User: One proline draws my eye on the target, the chemotaxis protein CheW from Pseudomonadota, an adaptor that links chemoreceptors to the kinase CheA. I have its sequence and that of a designed 74-residue minibinder.
Target: MSASAVMSGTFEPPLQVEEPLQYLTFLAAQEMYAVNTLSVREIIEYNQVTSVPMMPAFLRGVINLRGSVVPVVDLKARFGQGTTVLGSRTCIVILEAAKEGESQVLGVVVDSVSEVIEILDADIKPAPAFGNHIRTDFIRGMTKVRGDFVTLLQIEHVLCVDEMAGLMKV
Starting binder: RSRKERIREYAPRYPEFMRKIAEKIADELDDDDDDDVDEVLRALAEEFRKSGSSFQDFLAFLRFMYELKKAANQ

The predicted pose of the binder on its target:
Amino acid sequence: MSASAVMSGTFEPPLQVEEPLQYLTFLAAQEMYAVNTLSVREIIEYNQVTSVPMMPAFLRGVINLRGSVVPVVDLKARFGQGTTVLGSRTCIVILEAAKEGESQVLGVVVDSVSEVIEILDADIKPAPAFGNHIRTDFIRGMTKVRGDFVTLLQIEHVLCVDEMAGLMKV
Amino acid sequence: RSRKERIREYAPRYPEFMRKIAEKIADELDDDDDDDVDEVLRALAEEFRKSGSSFQDFLAFLRFMYELKKAANQ
């Protein structure tokens, strides 16, 4: 299981030594989701979000994060399931996604953050073709953690700015 | 300071597309000091919807909107 069989003097990959990737799990709309921790810059307590008019309902507004203005998406609303009800555990997860070689930093509102877990790529199953609670293009895959399903998000699709701009209301 | 003056104060910090939007909206505002900041922000949003859709354009627009709204609270 470990990578103890390292290559003997040339770069030829051995039989695959698969390293698990780390995922941050969280609740949104009472369902468990996860994102790759490499996309997570930080997690902050929900506080003061400045609303911006004419935006889609799922764009809760913007925050000032140490001098940088960061858009804040309500994940429950992005999933078409109403607005997140603020509670004592409500957080903003600051995510960084790459698109066309550019870094895009946005926050997402979640009901609560749970834990960091390790998931082998081989344990990620494709989402069913039908019956998903959210758009299928938002789903990277699914896995089970301690008997509960966790939906891994395709975060660059969830946070697609071109779609957000096209949904601006007049 | 009026909303018109604040728009013109902040616009030079932004890309040309945002400056053009800002100047257009500033020119359309009455010289009244009492313009509702949300109405100004709506006018800016309507104008942005016509012209820009890249992520950098969208982010610049949101930063401009935030700065105007923050300044209204001073």
The proline is Pro53, in a loop beside Met54 and Met55. What surrounds it?

Model: A largely nonpolar surface. The target's Val52, Leu59, Val62, Val69 and Pro71 lie on one side, and Val161, Met164, Met168 and Val170 on another, with polar or charged residues such as Thr50, Ser51, Asn64, Glu102 and Gln104 among them. The binder lays its helices 3 and 4 across this site. Every structure and every effect on binding discussed here is computed, and none has been measured.

User: Start with helix 3 of the binder. What does the mutant A45L, F48L do?

Model: This mutant is predicted to be damaging, so the starting design remains the best design so far. There, the binder's Ala45 packs against the target's Met54, and Phe48 against Met168. With both leucines in place, the predicted complex is too uncertain to read new contacts from. Leucine is bulkier than alanine and lacks phenylalanine's aromatic ring, so either change could contribute, and the pair can't be separated.

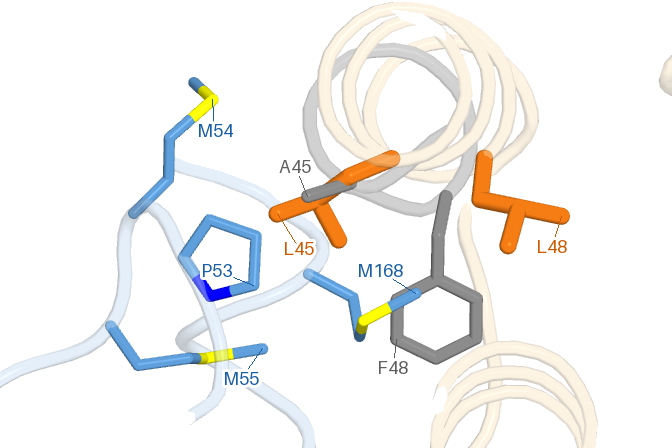
A45L and F48L on the binder, near the target's Pro53, Met54, Met55 and Met168, with old side chains gray, new ones orange and target residues blue. Dashes in these pictures mark polar contacts in a single prediction; a bond that most other predictions lack is treated as absent in the text.

User: And Q56E, on helix 4 of the starting design?

Model: Q56E is predicted to be damaging, and it is not kept. The binder's Gln56 sits at the edge of the site, with only a marginal contact to the target's Glu102. The mutant's placement is again too uncertain to give reliable contacts. A likely reason is charge: the change sets a second acid near Glu102, and like charges repel.

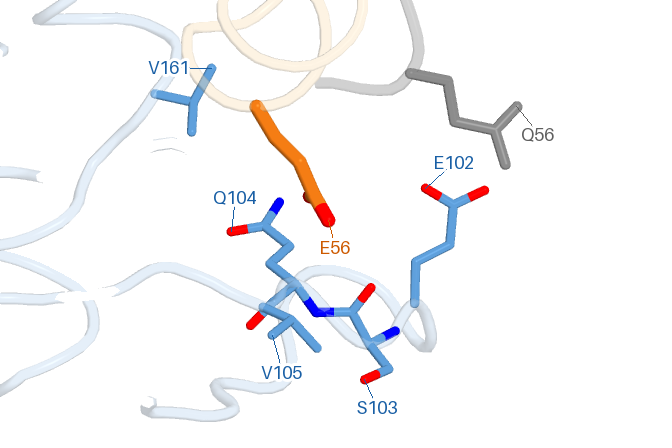
Q56E laid onto the earlier design's pose, near the target's Glu102, Ser103, Gln104, Val105 and Val161.

User: What about F58W together with M65H, also on helix 4?

Model: The pair is predicted to be tolerated, with no clear gain, so the best design so far doesn't change. Phe58 packs on the target's Met55 and Leu59, while Trp58 packs on Leu59 and Met168. His65 keeps Met65's contacts with Val52 and Pro53. Elsewhere on the binder, the side chain of Arg49 gains hydrogen bonds to the backbone of Met54 and Met168, but Leu41, Phe48 and Phe61 lose packing on Pro53, Met168 and Met55 respectively. These gains and losses may roughly cancel.

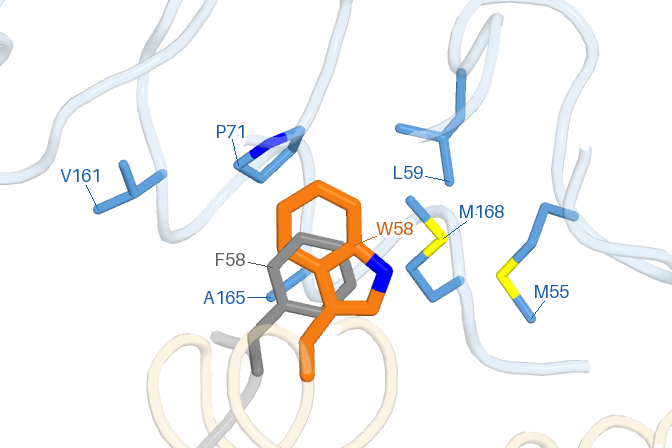
F58W on the binder, near the target's Met55, Leu59, Pro71, Val161, Ala165 and Met168.

User: Does F58M alone, from the same starting design, behave differently?

Model: It too is predicted to be tolerated, and it isn't carried forward. Met58 gives up Phe58's packing on the target's Met55 and Leu59 and rests on Met168 instead. The binder's Arg49 exchanges its packing on Met168 for a side-chain hydrogen bond to that residue's backbone. Methionine is also large and nonpolar, which may be why the change costs little.

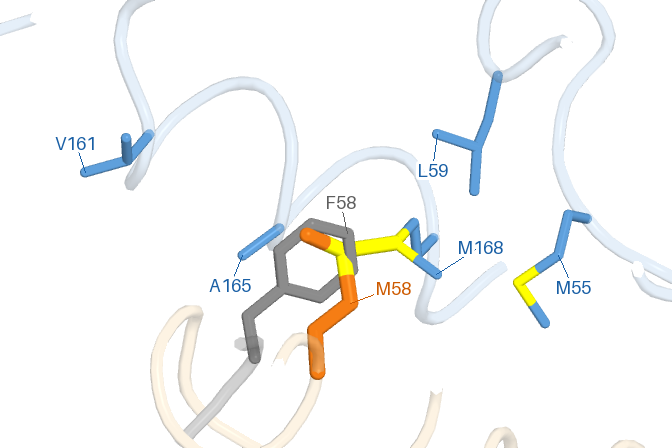
F58M on the binder, near the target's Met55, Leu59, Val161, Ala165 and Met168.

User: One helical stretch earlier sits Phe55. What if it becomes arginine, F55R?

Model: F55R is predicted to be advantageous, and the mutant becomes the best design so far. Phe55 packs on the target's Gln104, Leu106 and Val161. Arg55 keeps Val161 and forms a salt bridge with Glu102, while its own backbone hydrogen-bonds to Asp162. Nearby, the binder's Phe58 gains contacts with Met164 and Ala165, and Leu59 gains Val161. The pairing of opposite charges with Glu102 is the likeliest reason.

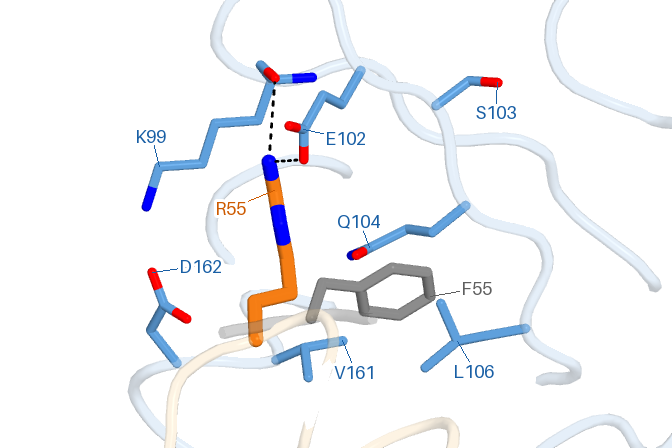
F55R on the binder, near the target's Lys99, Glu102, Ser103, Gln104, Leu106, Val161 and Asp162.

User: Now that Arg55 is in place, what happens with R55I plus Y66W?

Model: That combination is predicted to be strongly damaging, so Arg55 and Tyr66 stay. In the best design so far, Arg55 holds the salt bridge to the target's Glu102, and Tyr66 packs on Thr50, Val62, Asn64 and Val69. No dependable contacts can be read for the mutant. Isoleucine can't replace arginine's charge, which probably hurts, but the share due to Trp66 is unknown.

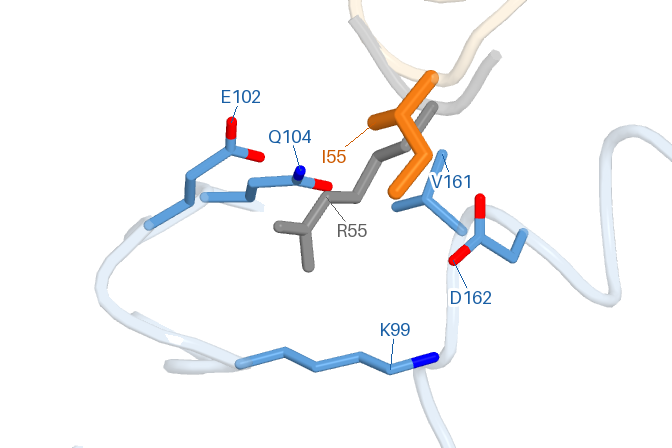
R55I on the binder, near the target's Lys99, Glu102, Gln104, Val161 and Asp162.

User: Back on helix 3, consider swapping two charges, R42E with E46R.

Model: The swap is predicted to be advantageous and is carried into the best design so far. The contacts don't explain it: residue 42 packs on the target's Pro53 and Met54 before and after, and residue 46 on Met54 in both cases. The binder's charges have been rearranged, not added to, and the effect may lie in that arrangement. Neither change can be credited alone.

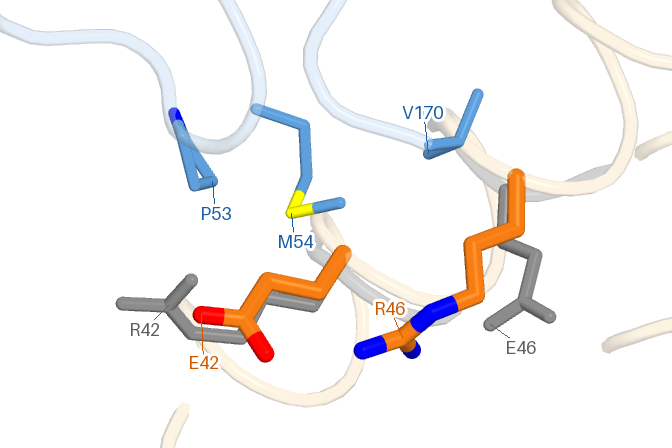
R42E and E46R on the binder, near the target's Pro53, Met54 and Val170.

User: And D31E, in a binder loop?

Model: D31E is predicted to be tolerated, with no clear effect, and the best design so far keeps Asp31. Neither side chain has a steady contact with the target. Both are acidic, so little changes chemically.

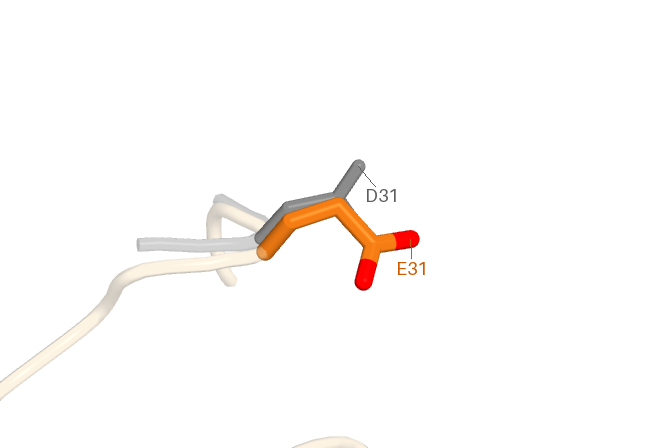
D31E on the binder, with no target residue close enough to be drawn.

User: Try R3H on helix 1 with M65A on helix 4.

Model: This mutant is predicted to be advantageous, and both changes enter the best design so far. Residue 3 has no steady target contact in either form. Met65 packs on the target's Val52 and Pro53, whereas Ala65 keeps only Val52. Around it, the binder's Asp38 gains packing on Pro53 and Leu62 gains Val52, though Arg49 loses Met168. The smaller alanine may leave room for its neighbours, but R3H was never separated from it.

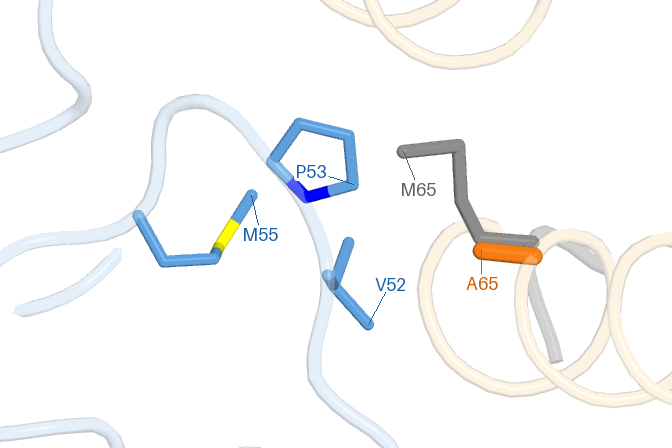
M65A on the binder, near the target's Val52, Pro53 and Met55.

User: Arg49 keeps turning up. What does R49K do alone?

Model: R49K is predicted to be tolerated, and on its own it isn't adopted. Arg49 packs on the target's Val170. Lys49 keeps that contact and adds side-chain hydrogen bonds to the backbone of Ala165 and Gly166, while the binder's Arg46 also reaches Val170. Both residues are positively charged, which fits a mild effect, although the new bonds bring no clear predicted gain.

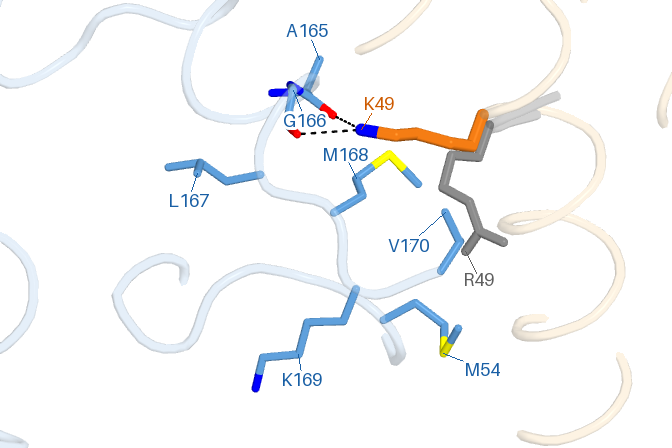
R49K on the binder, near the target's Met54, Ala165, Gly166, Leu167, Met168, Lys169 and Val170.

User: Then what if R49K is joined by Y10L on helix 1?

Model: Together they are predicted to be advantageous, and this mutant becomes the best design so far. Lys49 again hydrogen-bonds to the backbone of the target's Ala165 and Gly166, now packing on both Met168 and Val170. Residue 10 has no steady target contact as tyrosine or leucine. Since R49K alone is merely tolerated, Y10L seems to matter, perhaps within the binder itself, but the contacts don't show how.

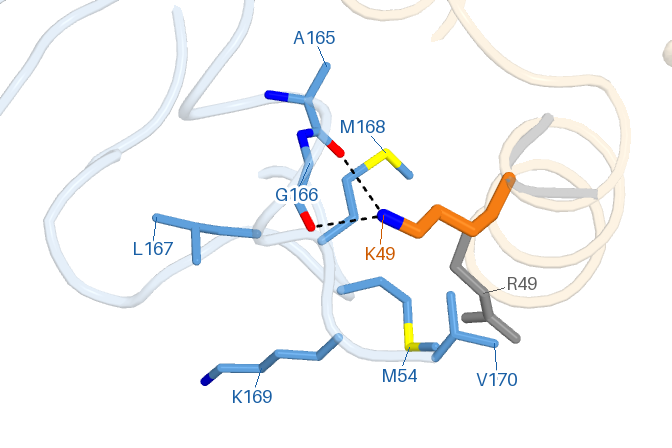
R49K, here combined with Y10L, near the target's Met54, Ala165, Gly166, Leu167, Met168, Lys169 and Val170.

User: Could position 49 take an aromatic residue, as in K49Y with F58V?

Model: The pair is predicted to be damaging, so Lys49 and Phe58 remain. Tyr49 packs on the target's Met54, Met55, Met168 and Val170, and its side chain hydrogen-bonds to the backbone of Met54, but the bonds to Ala165 and Gly166 are gone. Val58 keeps Val161, Ala165 and Met168 while losing Met55, Leu59 and Met164. Valine's smaller size may leave the surface less well covered, though Tyr49 could share the blame.

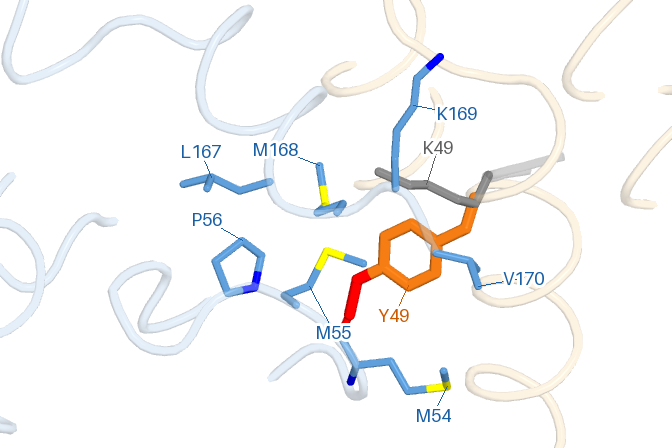
K49Y on the binder, near the target's Met54, Met55, Pro56, Leu167, Met168, Lys169 and Val170.

User: Near the end of helix 4, what does K69H do?

Model: K69H is predicted to be strongly damaging, and the best design so far keeps its lysine. Lys69 packs on the target's Thr50 and hydrogen-bonds to Ser51, including its backbone. His69 retains only the Thr50 packing. The binder's Asp38 and Lys49 also lose contacts, with Pro53 and Met168. Losing the polar links to Ser51 is the probable cause.

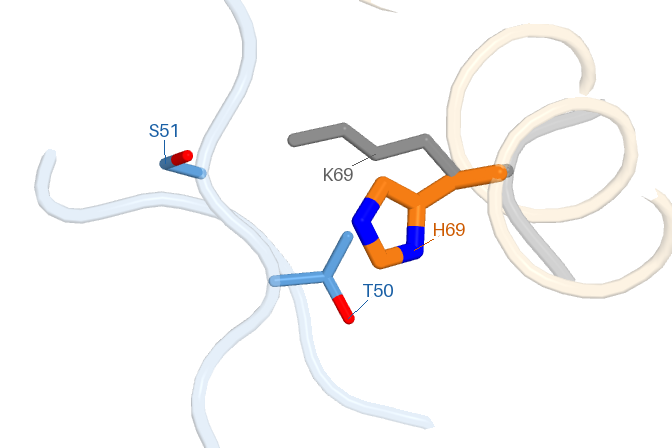
K69H on the binder, near the target's Thr50 and Ser51.

User: What about A45G with F58Y?

Model: These changes are predicted to be damaging together, and neither is kept. Ala45 packs on the target's Met54, while Gly45 makes only marginal contact there and with Met168. Tyr58 holds on to Leu59, Met164 and Ala165 but loses Met55, Val161 and Met168. Tyrosine's added polar group may suit this nonpolar patch poorly, yet the glycine can't be ruled out as the cause.

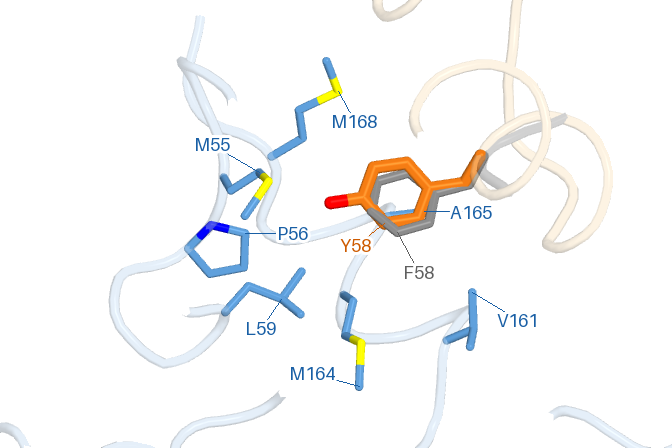
F58Y on the binder, near the target's Met55, Pro56, Leu59, Val161, Met164, Ala165 and Met168.

User: And Y66F with K69M?

Model: That mutant is predicted to be strongly damaging, so the best design so far stands. Phe66 preserves all of Tyr66's packing, on the target's Thr50, Val62, Asn64 and Val69. Met69 still packs on Thr50 but loses the hydrogen bonds to Ser51. Methionine's nonpolar side chain can't replace them, which agrees with K69H, though Y66F may add to the harm.

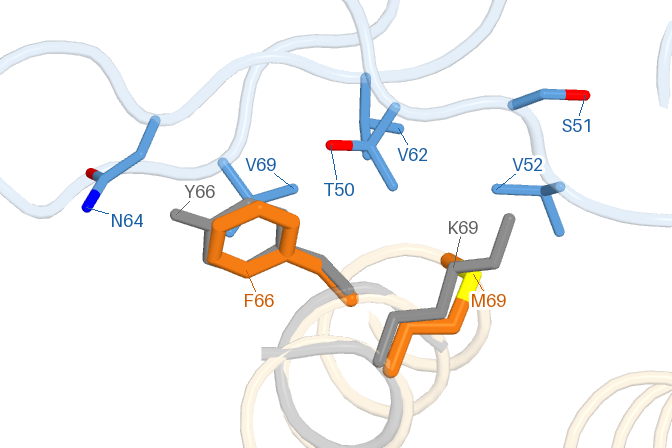
Y66F and K69M on the binder, near the target's Thr50, Ser51, Val52, Val62, Asn64 and Val69.

User: Which design is the overall best, then?

Model: It is the one carrying R3H, Y10L, R42E, E46R, R49K, F55R and M65A, and together these are predicted to be strongly advantageous over the start.
Final binder: RSHKERIRELAPRYPEFMRKIAEKIADELDDDDDDDVDEVLEALAREFKKSGSSRQDFLAFLRFAYELKKAANQ

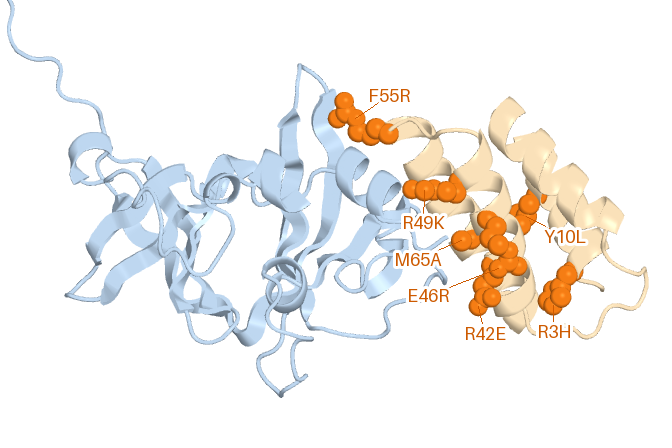
The whole final complex, with the target pale blue, the binder pale orange and the side chains that differ from the start shown as orange spheres.

User: What does this target want from a binder?

Model: The predictions favor a nonpolar core with well-placed polar anchors around it. At binder position 69 they favor lysine, which reaches the target's Ser51; both replacements tried there come out strongly damaging, one of them as a lone change. At 55 they favor arginine, opposite Glu102, and at 56 a neutral glutamine over an added acid.

For the core, a large nonpolar residue at 58 looks best, to cover the target's Met55, Leu59 and Met168 region. Tryptophan and methionine are tolerated there in the starting design, while valine and tyrosine appear only in damaging pairs. Small alanine fits at 45 and 65, though the evidence at both comes from paired changes. Tyr66 is best left alone, since its replacements appear only in strongly damaging pairs. At 49, arginine and lysine are similar by themselves.

Contacts aren't the whole story. The 42/46 charge swap and the gain seen with Y10L have no clear explanation at the interface. What the predictions most consistently disfavor is giving up the lysine at 69 or placing negative charge beside Glu102.